Client: The target is an ArsC family protein, with this sequence: MQPPTAKELSAWQKQSGLPLKRYFNTSGLQYRALGLKERLPEMTEREQLELLAADGMLVKRPILVTDTAVLVGFRETEWEGML

The starting minibinder has this sequence: SEEERKELLNLLKEAHATKFSPEETLHLIVFLVKMIAKGEVDPEILEKYLKVTPKPTPNSTLYIIPIPHKGNIDFIFFFHPN

Co-folded model of the target and the binder:
Amino acid sequence: MQPPTAKELSAWQKQSGLPLKRYFNTSGLQYRALGLKERLPEMTEREQLELLAADGMLVKRPILVTDTAVLVGFRETEWEGML
Amino acid sequence: SEEERKELLNLLKEAHATKFSPEETLHLIVFLVKMIAKGEVDPEILEKYLKVTPKPTPNSTLYIIPIPHKGNIDFIFFFHPN
């Protein structure tokens, strides 16, 4: 199993229907160190996807990938709905 | 808390030994990952009890946990600090 590429992350984002910002670990040290709160609105989706693919510490934890849905982060009601 | 941690470890041993249902197993794994993300549980438990092989990346360690669910295999992706 390989780490997800920007292309795979893009596919996950499209399947989830969630904003790409949701895929970022906004409470993380690396997110804050890179000033992403201010930078993300100015970045293209491609730039954001490539950033996520390059640095796993920026990626929201956990991500559940199913045939029909992608759930990002712990949202207890969403995760229990998939059971 | 420490009691939740201990209970989680016991449940993982039972799941490994007695084959929990797919739904029970998923609930347990979600709770485990939540505890690891909080820093209350060491991710080595994924390697020891769930036999997940960590994948090193430049800035983190990726755990990919296969989950049998509703006749398919789902995956949990979890990046952990090195």

Consultant: Every structure and outcome discussed here is a computed prediction, and none comes from a measurement.

Client: The first step is Phe77→Val, in the binder's third strand. What happens?

Consultant: Predicted affinity is lower, so the starting design remains the parent sequence, the one each step builds on. Phe77 pairs its backbone with target Ile63 and rests against target Trp12 and Val65. The valine variant cannot be placed reliably on the target, but a plausible reading is that its short side chain fails to cover the surface that the ring does.

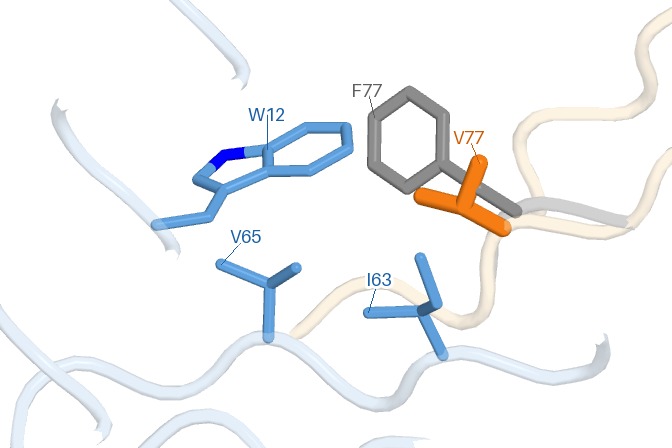
Phe77→Val is shown with target Trp12, Ile63 and Val65, the old side chain in gray, the new in orange and the target's residues in blue. Only one of the repeated predictions is pictured each time, with dashes for its possible hydrogen bonds; the description keeps to bonds found in a majority of the models.

Client: What about Lys34→Trp in the second helix, together with Ser60→Met in the second strand?

Consultant: Computed binding goes down sharply, and both are dropped. In the parent sequence, Lys34 lies against target Phe74 and Ser60 against target Met57. Both replacements are bulkier and may crowd the interface, but with no dependable model of this complex, and two mutations at once, the cause stays open.

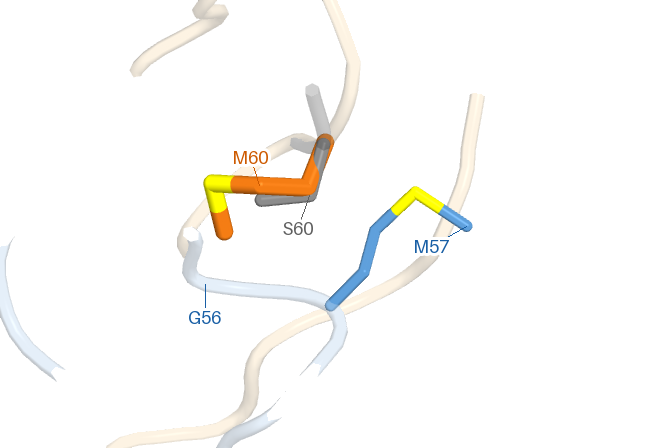
Ser60→Met appears beside target Gly56 and Met57.

Client: How does His27→Tyr, in the second helix, fare?

Consultant: Predicted affinity is about the same. Histidine touches target Leu83, and tyrosine keeps that contact while also reaching target Glu80. The larger ring covers more of the target without evident benefit, so His27 stays.

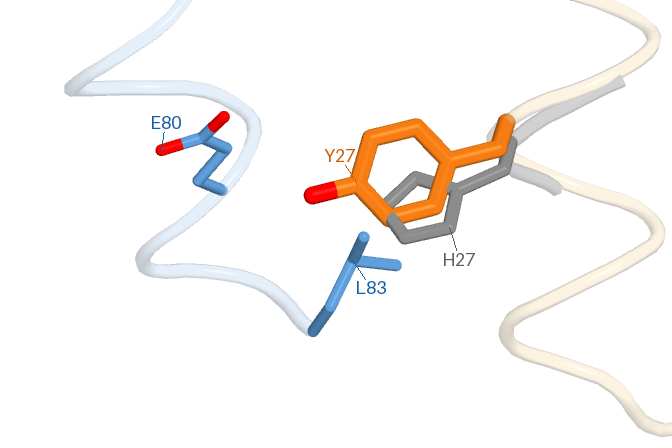
His27→Tyr is drawn with target Glu80 and Leu83.

Client: And Val33→Ile in that helix, with Lys70→Leu in a loop?

Consultant: The pair gives lower predicted affinity and is left behind. Val33 sits against target Pro62, while Lys70 only grazes target Met82 and Leu83. The variant's placement is too uncertain to read new contacts from. Isoleucine's extra carbon may fit poorly, or the loop may prefer a charged residue to a greasy one.

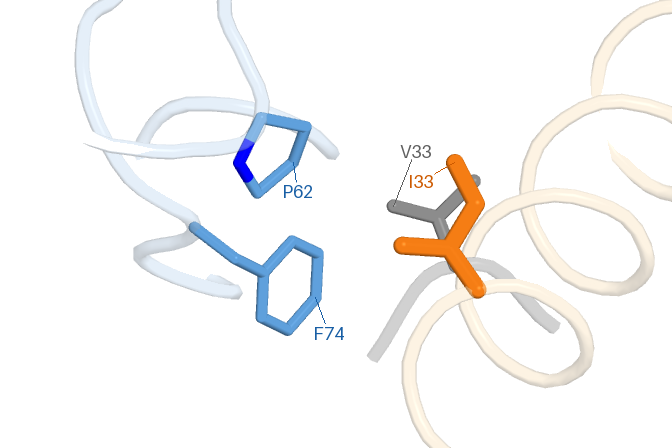
Val33→Ile is shown near target Pro62 and Phe74.

Client: What does the loop mutation Asn59→Ser do?

Consultant: It leaves computed binding essentially unchanged, and is not kept. Serine, also small and polar, preserves the hydrogen bond to target Asp55, though its packing shifts from that residue to target Met57. Among the changes elsewhere, binder Lys34 gains a salt bridge to target Glu76, while binder Asp74 comes near the similarly negative target Asp67. These may offset one another.

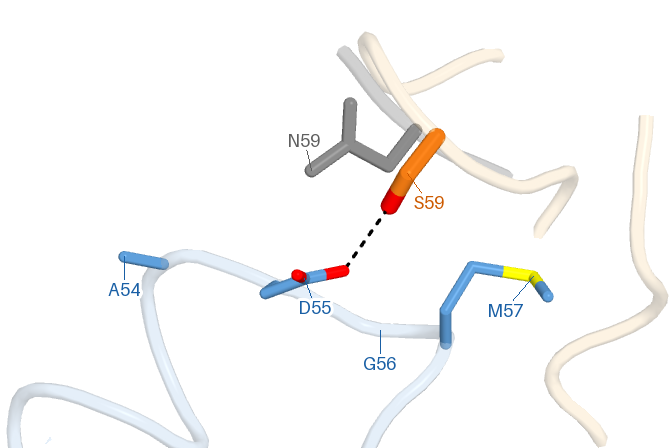
Asn59→Ser appears with target Ala54, Asp55, Gly56 and Met57.

Client: Suppose Glu23→Tyr in the second helix comes with His80→Glu in the third strand?

Consultant: Predicted affinity holds level, so neither is adopted. Glu23 only brushes target Leu83, and tyrosine finds no lasting contact. His80 is at the fringe of target Met57 and Arg61, and glutamate there forms a salt bridge with the arginine. Such pairs often yield little at an interface's edge, where water already satisfies both charges.

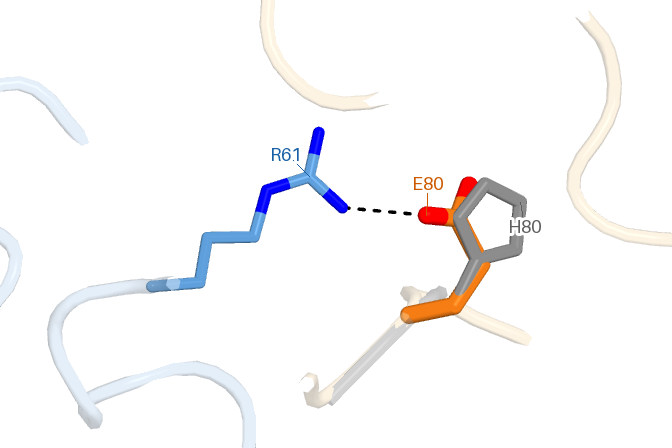
His80→Glu is drawn beside target Arg61.

Client: What comes of Ala37→Glu in the second helix plus Asp74→Glu in the third strand?

Consultant: Computed binding goes down, and the parent sequence stands. Binder Ala37 makes only glancing contact with target Arg61, and binder Asp74 lies against target Thr66. No trustworthy arrangement emerges for the variant. A new charge at 37 could be costly to bury, or a longer acid at 74 could be repelled by target Asp67, but neither idea is tested alone.

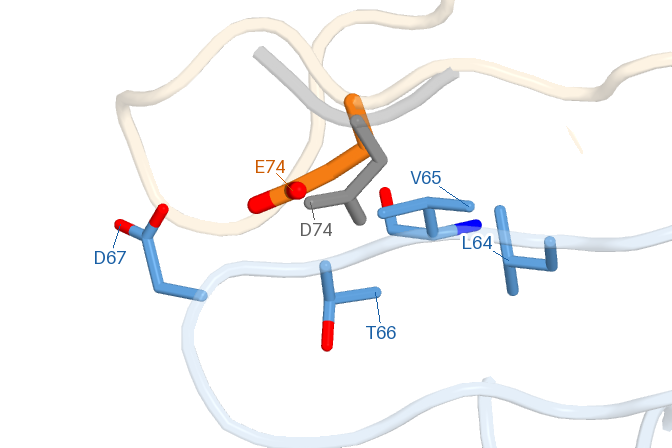
Asp74→Glu is shown along target Leu64, Val65, Thr66 and Asp67.

Client: How about Asn72→Ser, in the third strand?

Consultant: There is no real change in predicted affinity. Both side chains hydrogen-bond to target Asp67, so a hydroxyl seems to serve as well as an amide. Asn72 is retained.

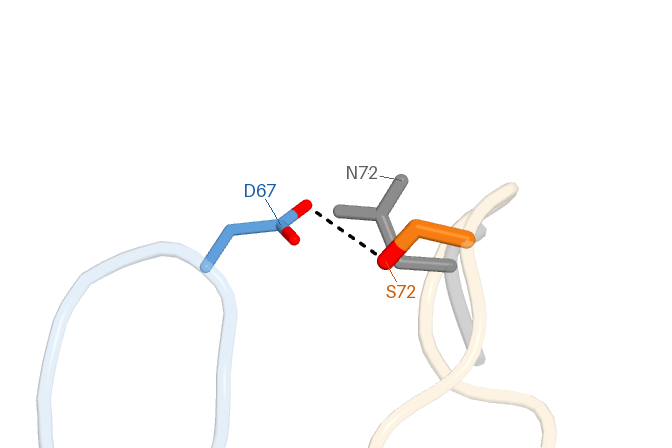
Asn72→Ser appears next to target Asp67.

Client: What follows from Lys34→Val with Ile64→Val, the latter in the second strand?

Consultant: Computed binding stays about where it is, and neither is carried forward. Valine at 34 still meets target Phe74, and valine at 64 still meets target Met1. Smaller nonpolar side chains apparently suffice, which suggests that lysine offers the target's ring mainly its hydrocarbon stem.

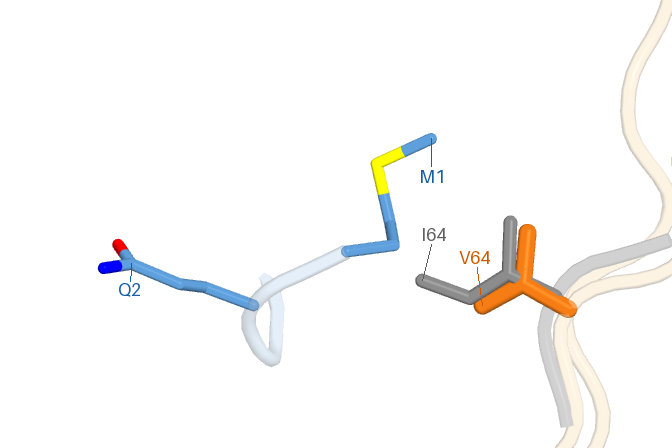
Ile64→Val is drawn with target Met1 and Gln2.

Client: And the third-strand pair Asn72→Lys and Asp74→Val?

Consultant: Predicted affinity is much the same, so the parent sequence is unchanged. Lysine trades the hydrogen bond with target Asp67 for a salt bridge. Valine keeps the contact with target Thr66 and adds target Leu64, while binder Lys55 loses touch with target Met1. The local chemistry looks better matched, yet it brings no net gain.

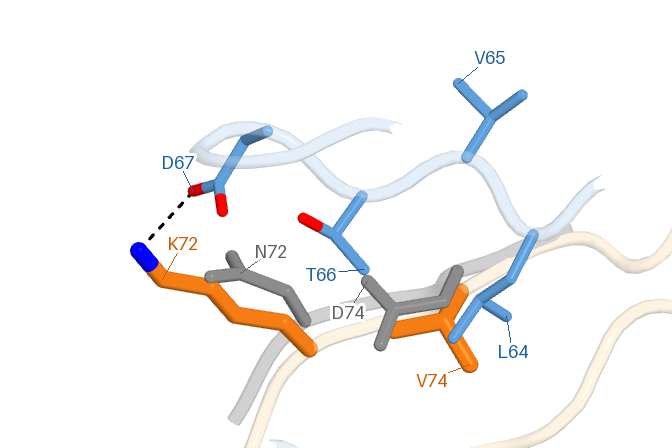
Asp74→Val and Asn72→Lys are shown with target Leu64, Val65, Thr66 and Asp67.

Client: What is the effect of Leu26→Lys, in the second helix?

Consultant: Predicted affinity is far higher, and this variant becomes the parent sequence. Leucine touches only target Leu83. Lysine keeps that contact, lies along target Glu80 and hydrogen-bonds to its backbone. The likely advantage is a long nonpolar stem that packs, ending in an amine that can reach a carbonyl oxygen.

The surroundings shift too. Binder Ile29 meets target Leu83, binder Val33 takes over from Val30 against target Trp79, and binder Asn59 and Phe75 stop packing against target Asp55 and Met1, respectively. Binder Lys34 bridges to target Glu76, though that bridge also appears in steps with no gain.

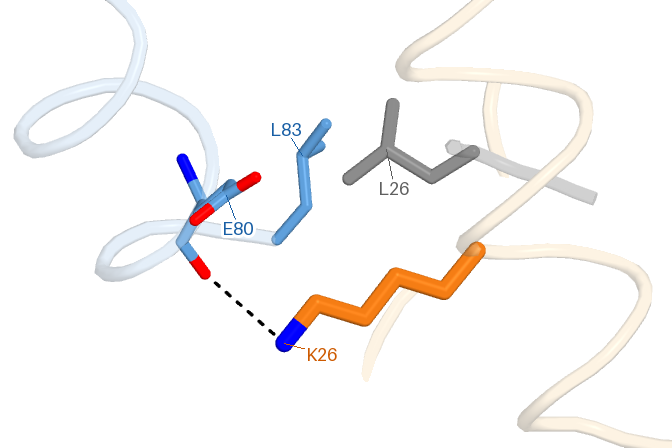
Leu26→Lys appears with target Glu80 and Leu83.

Client: Where does Phe75→Gln, in the third strand, lead?

Consultant: Computed binding hardly moves, and Phe75 stays. Either residue makes the same backbone hydrogen bond with target Val65. That bond needs no particular side chain, and the ring seems to add little in this parent sequence.

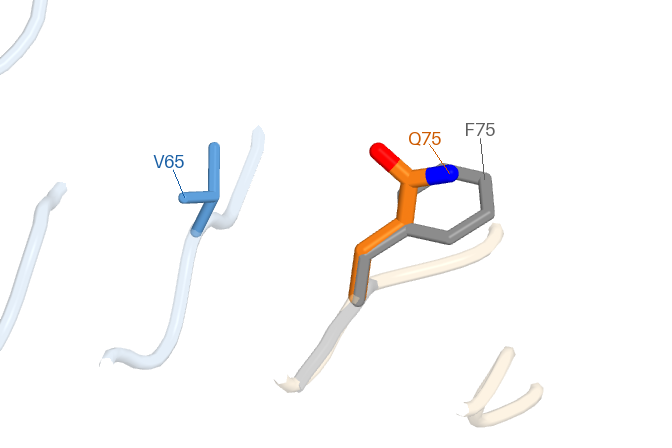
Phe75→Gln is drawn beside target Val65.

Client: What about Lys55→Ile, in the first strand?

Consultant: Computed binding goes up by a large margin, and Ile55 joins the parent sequence. Both residues contact target Met1, but a branched, uncharged side chain probably suits that nonpolar neighbor better. Elsewhere, binder Asp74 is no longer close to the like charge of target Asp67, while the bridge from binder Lys34 to target Glu76 and a contact between binder Phe77 and target Met1 disappear. The contacts alone do not explain the size of the gain.

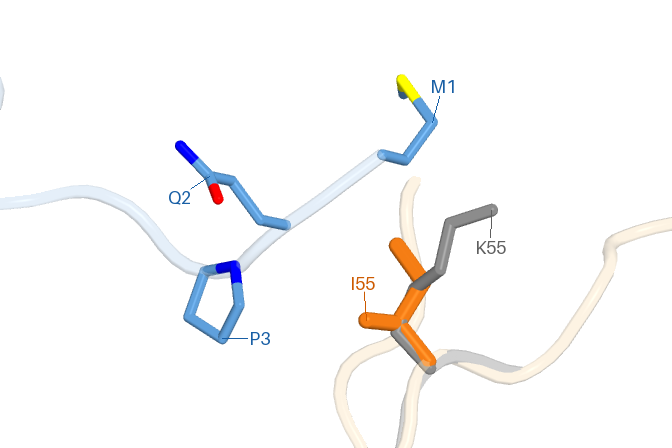
Lys55→Ile is shown with target Met1, Gln2 and Pro3.

Client: How does Phe75→Trp turn out?

Consultant: Predicted affinity is far lower, so the mutation is discarded. Tryptophan keeps the backbone bond to target Val65 and adds a contact with target Met1. However, binder Lys26 leaves target Glu80 and bonds to the backbone of target Leu83 instead, and binder Ile29 loses its contact with that leucine. The bulky ring may shift how the binder sits, at a cost that the returning bridge from binder Lys34 to target Glu76 does not repay.

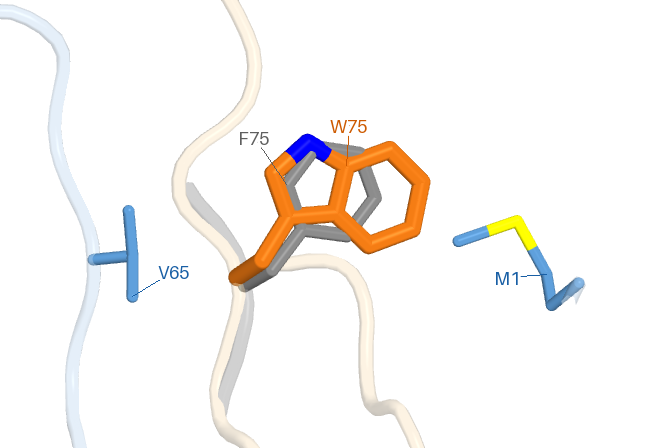
Phe75→Trp appears with target Met1 and Val65.

Client: And Phe75→Arg combined with Phe77→Tyr?

Consultant: Together they give higher predicted affinity, and both enter the parent sequence. Arg75 keeps the backbone bond to target Val65. Tyr77 keeps the one to target Ile63, and its ring still covers target Trp12 and Val65. Binder His69 loses a hydrogen bond to the backbone of target Met82. More polar side chains may suit a partly exposed strand, but no new contact accounts for the gain, and neither mutation can be credited alone.

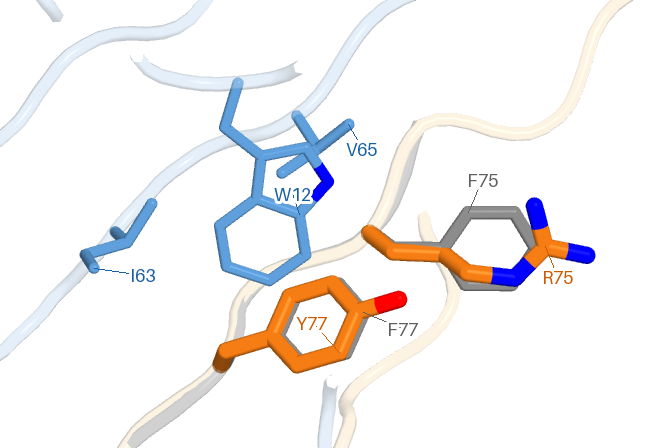
Phe77→Tyr and Phe75→Arg are drawn with target Trp12, Ile63 and Val65.

Client: What does Phe79→His do, farther along that strand?

Consultant: Computed binding is effectively unchanged, and Phe79 remains. Histidine holds the backbone hydrogen bond to target Arg61 and the contacts with target Gly56 and Val59, but not the one with target Pro4. Binder Asn59 also settles against target Asp55. A smaller, more polar ring appears adequate here.

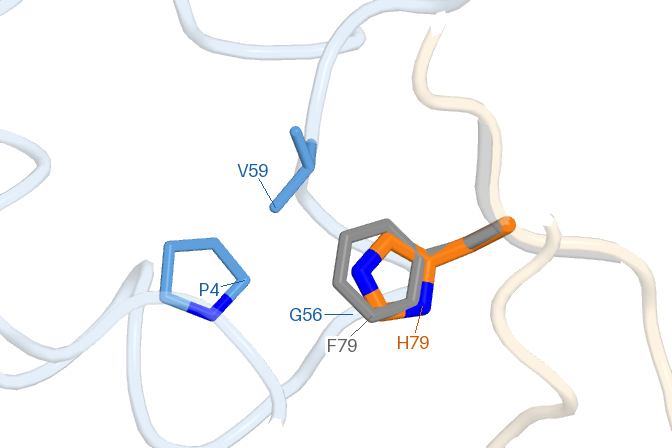
Phe79→His is shown among target Pro4, Gly56 and Val59.

Client: What happens with Val33→Gly?

Consultant: Predicted affinity comes out about equal, so valine is kept. In the parent sequence it lies against target Phe74 and Trp79, which glycine scarcely reaches. Binder Ile76 also loses target Trp79, but binder Ile29 picks up target Leu64 and Trp79, and binder Lys26 forms a salt bridge with target Glu80. Those neighbors may compensate for the missing side chain.

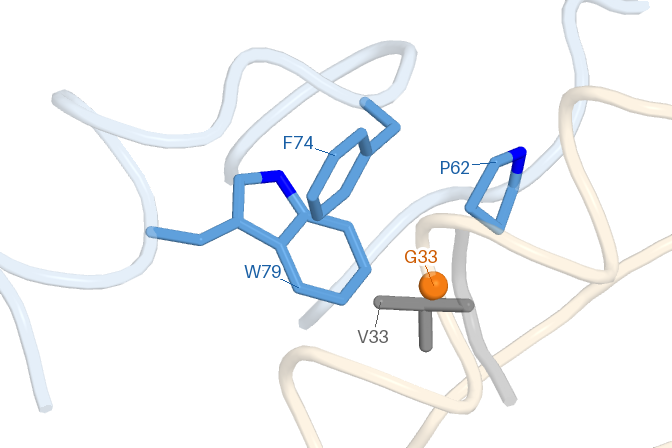
Val33→Gly appears with target Pro62, Phe74 and Trp79.

Client: How about Val30→Ile in the second helix, with Asn72→Arg?

Consultant: Computed binding shows no clear shift, and neither is taken up. Isoleucine adds target Trp79 and Leu83 to valine's contacts with target Phe74 and Glu80. Arginine replaces the hydrogen bond to target Asp67 with a salt bridge, as lysine does there. The contacts give no clear reason why these additions bring nothing.

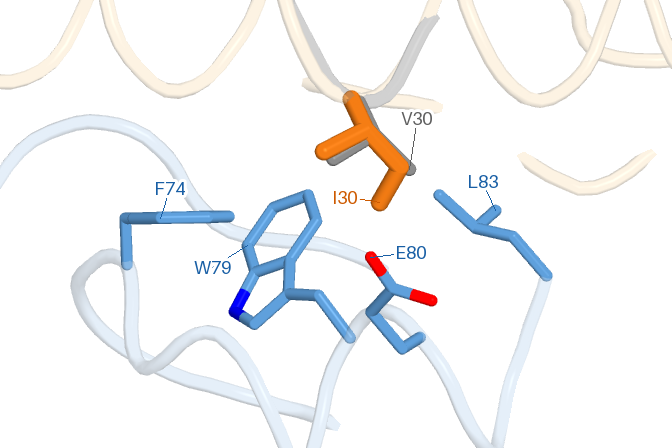
Val30→Ile is drawn with target Phe74, Trp79, Glu80 and Leu83.

Client: And Asn59→Ile?

Consultant: Predicted affinity is again similar, and Asn59 stays. In this background, both residues only skim target Asp55 and Met57. Binder Ile55 and Phe79 gain contacts with target Gln2 and Pro3, respectively, while binder Ile64 loses target Met1. With serine also neutral, this loop position seems to matter little.

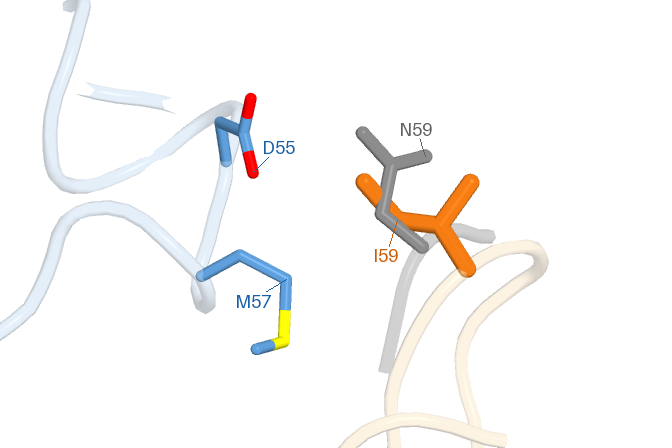
Asn59→Ile is shown near target Asp55 and Met57.

Client: Which design ranks best overall?

Consultant: It is the one carrying Leu26→Lys, Lys55→Ile, Phe75→Arg and Phe77→Tyr, with far higher predicted affinity than the start and a confidently modelled interface. Its sequence is: SEEERKELLNLLKEAHATKFSPEETKHLIVFLVKMIAKGEVDPEILEKYLKVTPIPTPNSTLYIIPIPHKGNIDRIYFFHPN

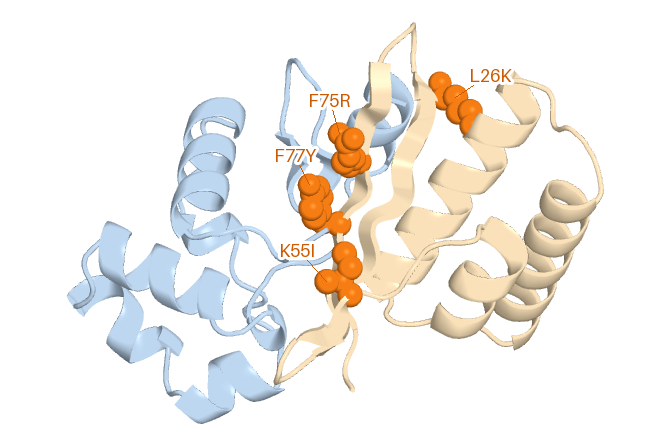
The whole final complex is shown with the target in pale blue, the binder in pale orange and the side chains that differ from the start as orange spheres.

Client: So what does this target want from a binder?

Consultant: The predictions favor a strand that pairs with the target's own, through backbone hydrogen bonds from binder positions 75, 77 and 79 to target Val65, Ile63 and Arg61. They favor an aromatic ring at 77, over target Trp12 and Val65. Position 79 accepts phenylalanine or histidine, and 75 can be polar, with arginine there and tyrosine at 77 the best combination tried.

Around that strand, the largest predicted gains come from lysine at binder position 26, reaching the backbone of target Glu80, and isoleucine at 55, against target Met1 and Pro3. Binder positions 29, 30, 33 and 34 offer nonpolar surface to target Phe74, Trp79 and Leu83, with some freedom in size. Position 72 accepts several hydrogen-bond donors facing target Asp67.

The predictions disfavor valine at binder position 77 and tryptophan at 75. They also disfavor three pairs whose members are not tested separately: Trp34 with Met60, Ile33 with Leu70, and Glu37 with Glu74. Variants that add salt bridges to target Arg61 or Asp67 show no computed gain, so the predictions put strand pairing, the ring at 77, lysine at 26 and a nonpolar side chain at 55 ahead of extra charge pairs.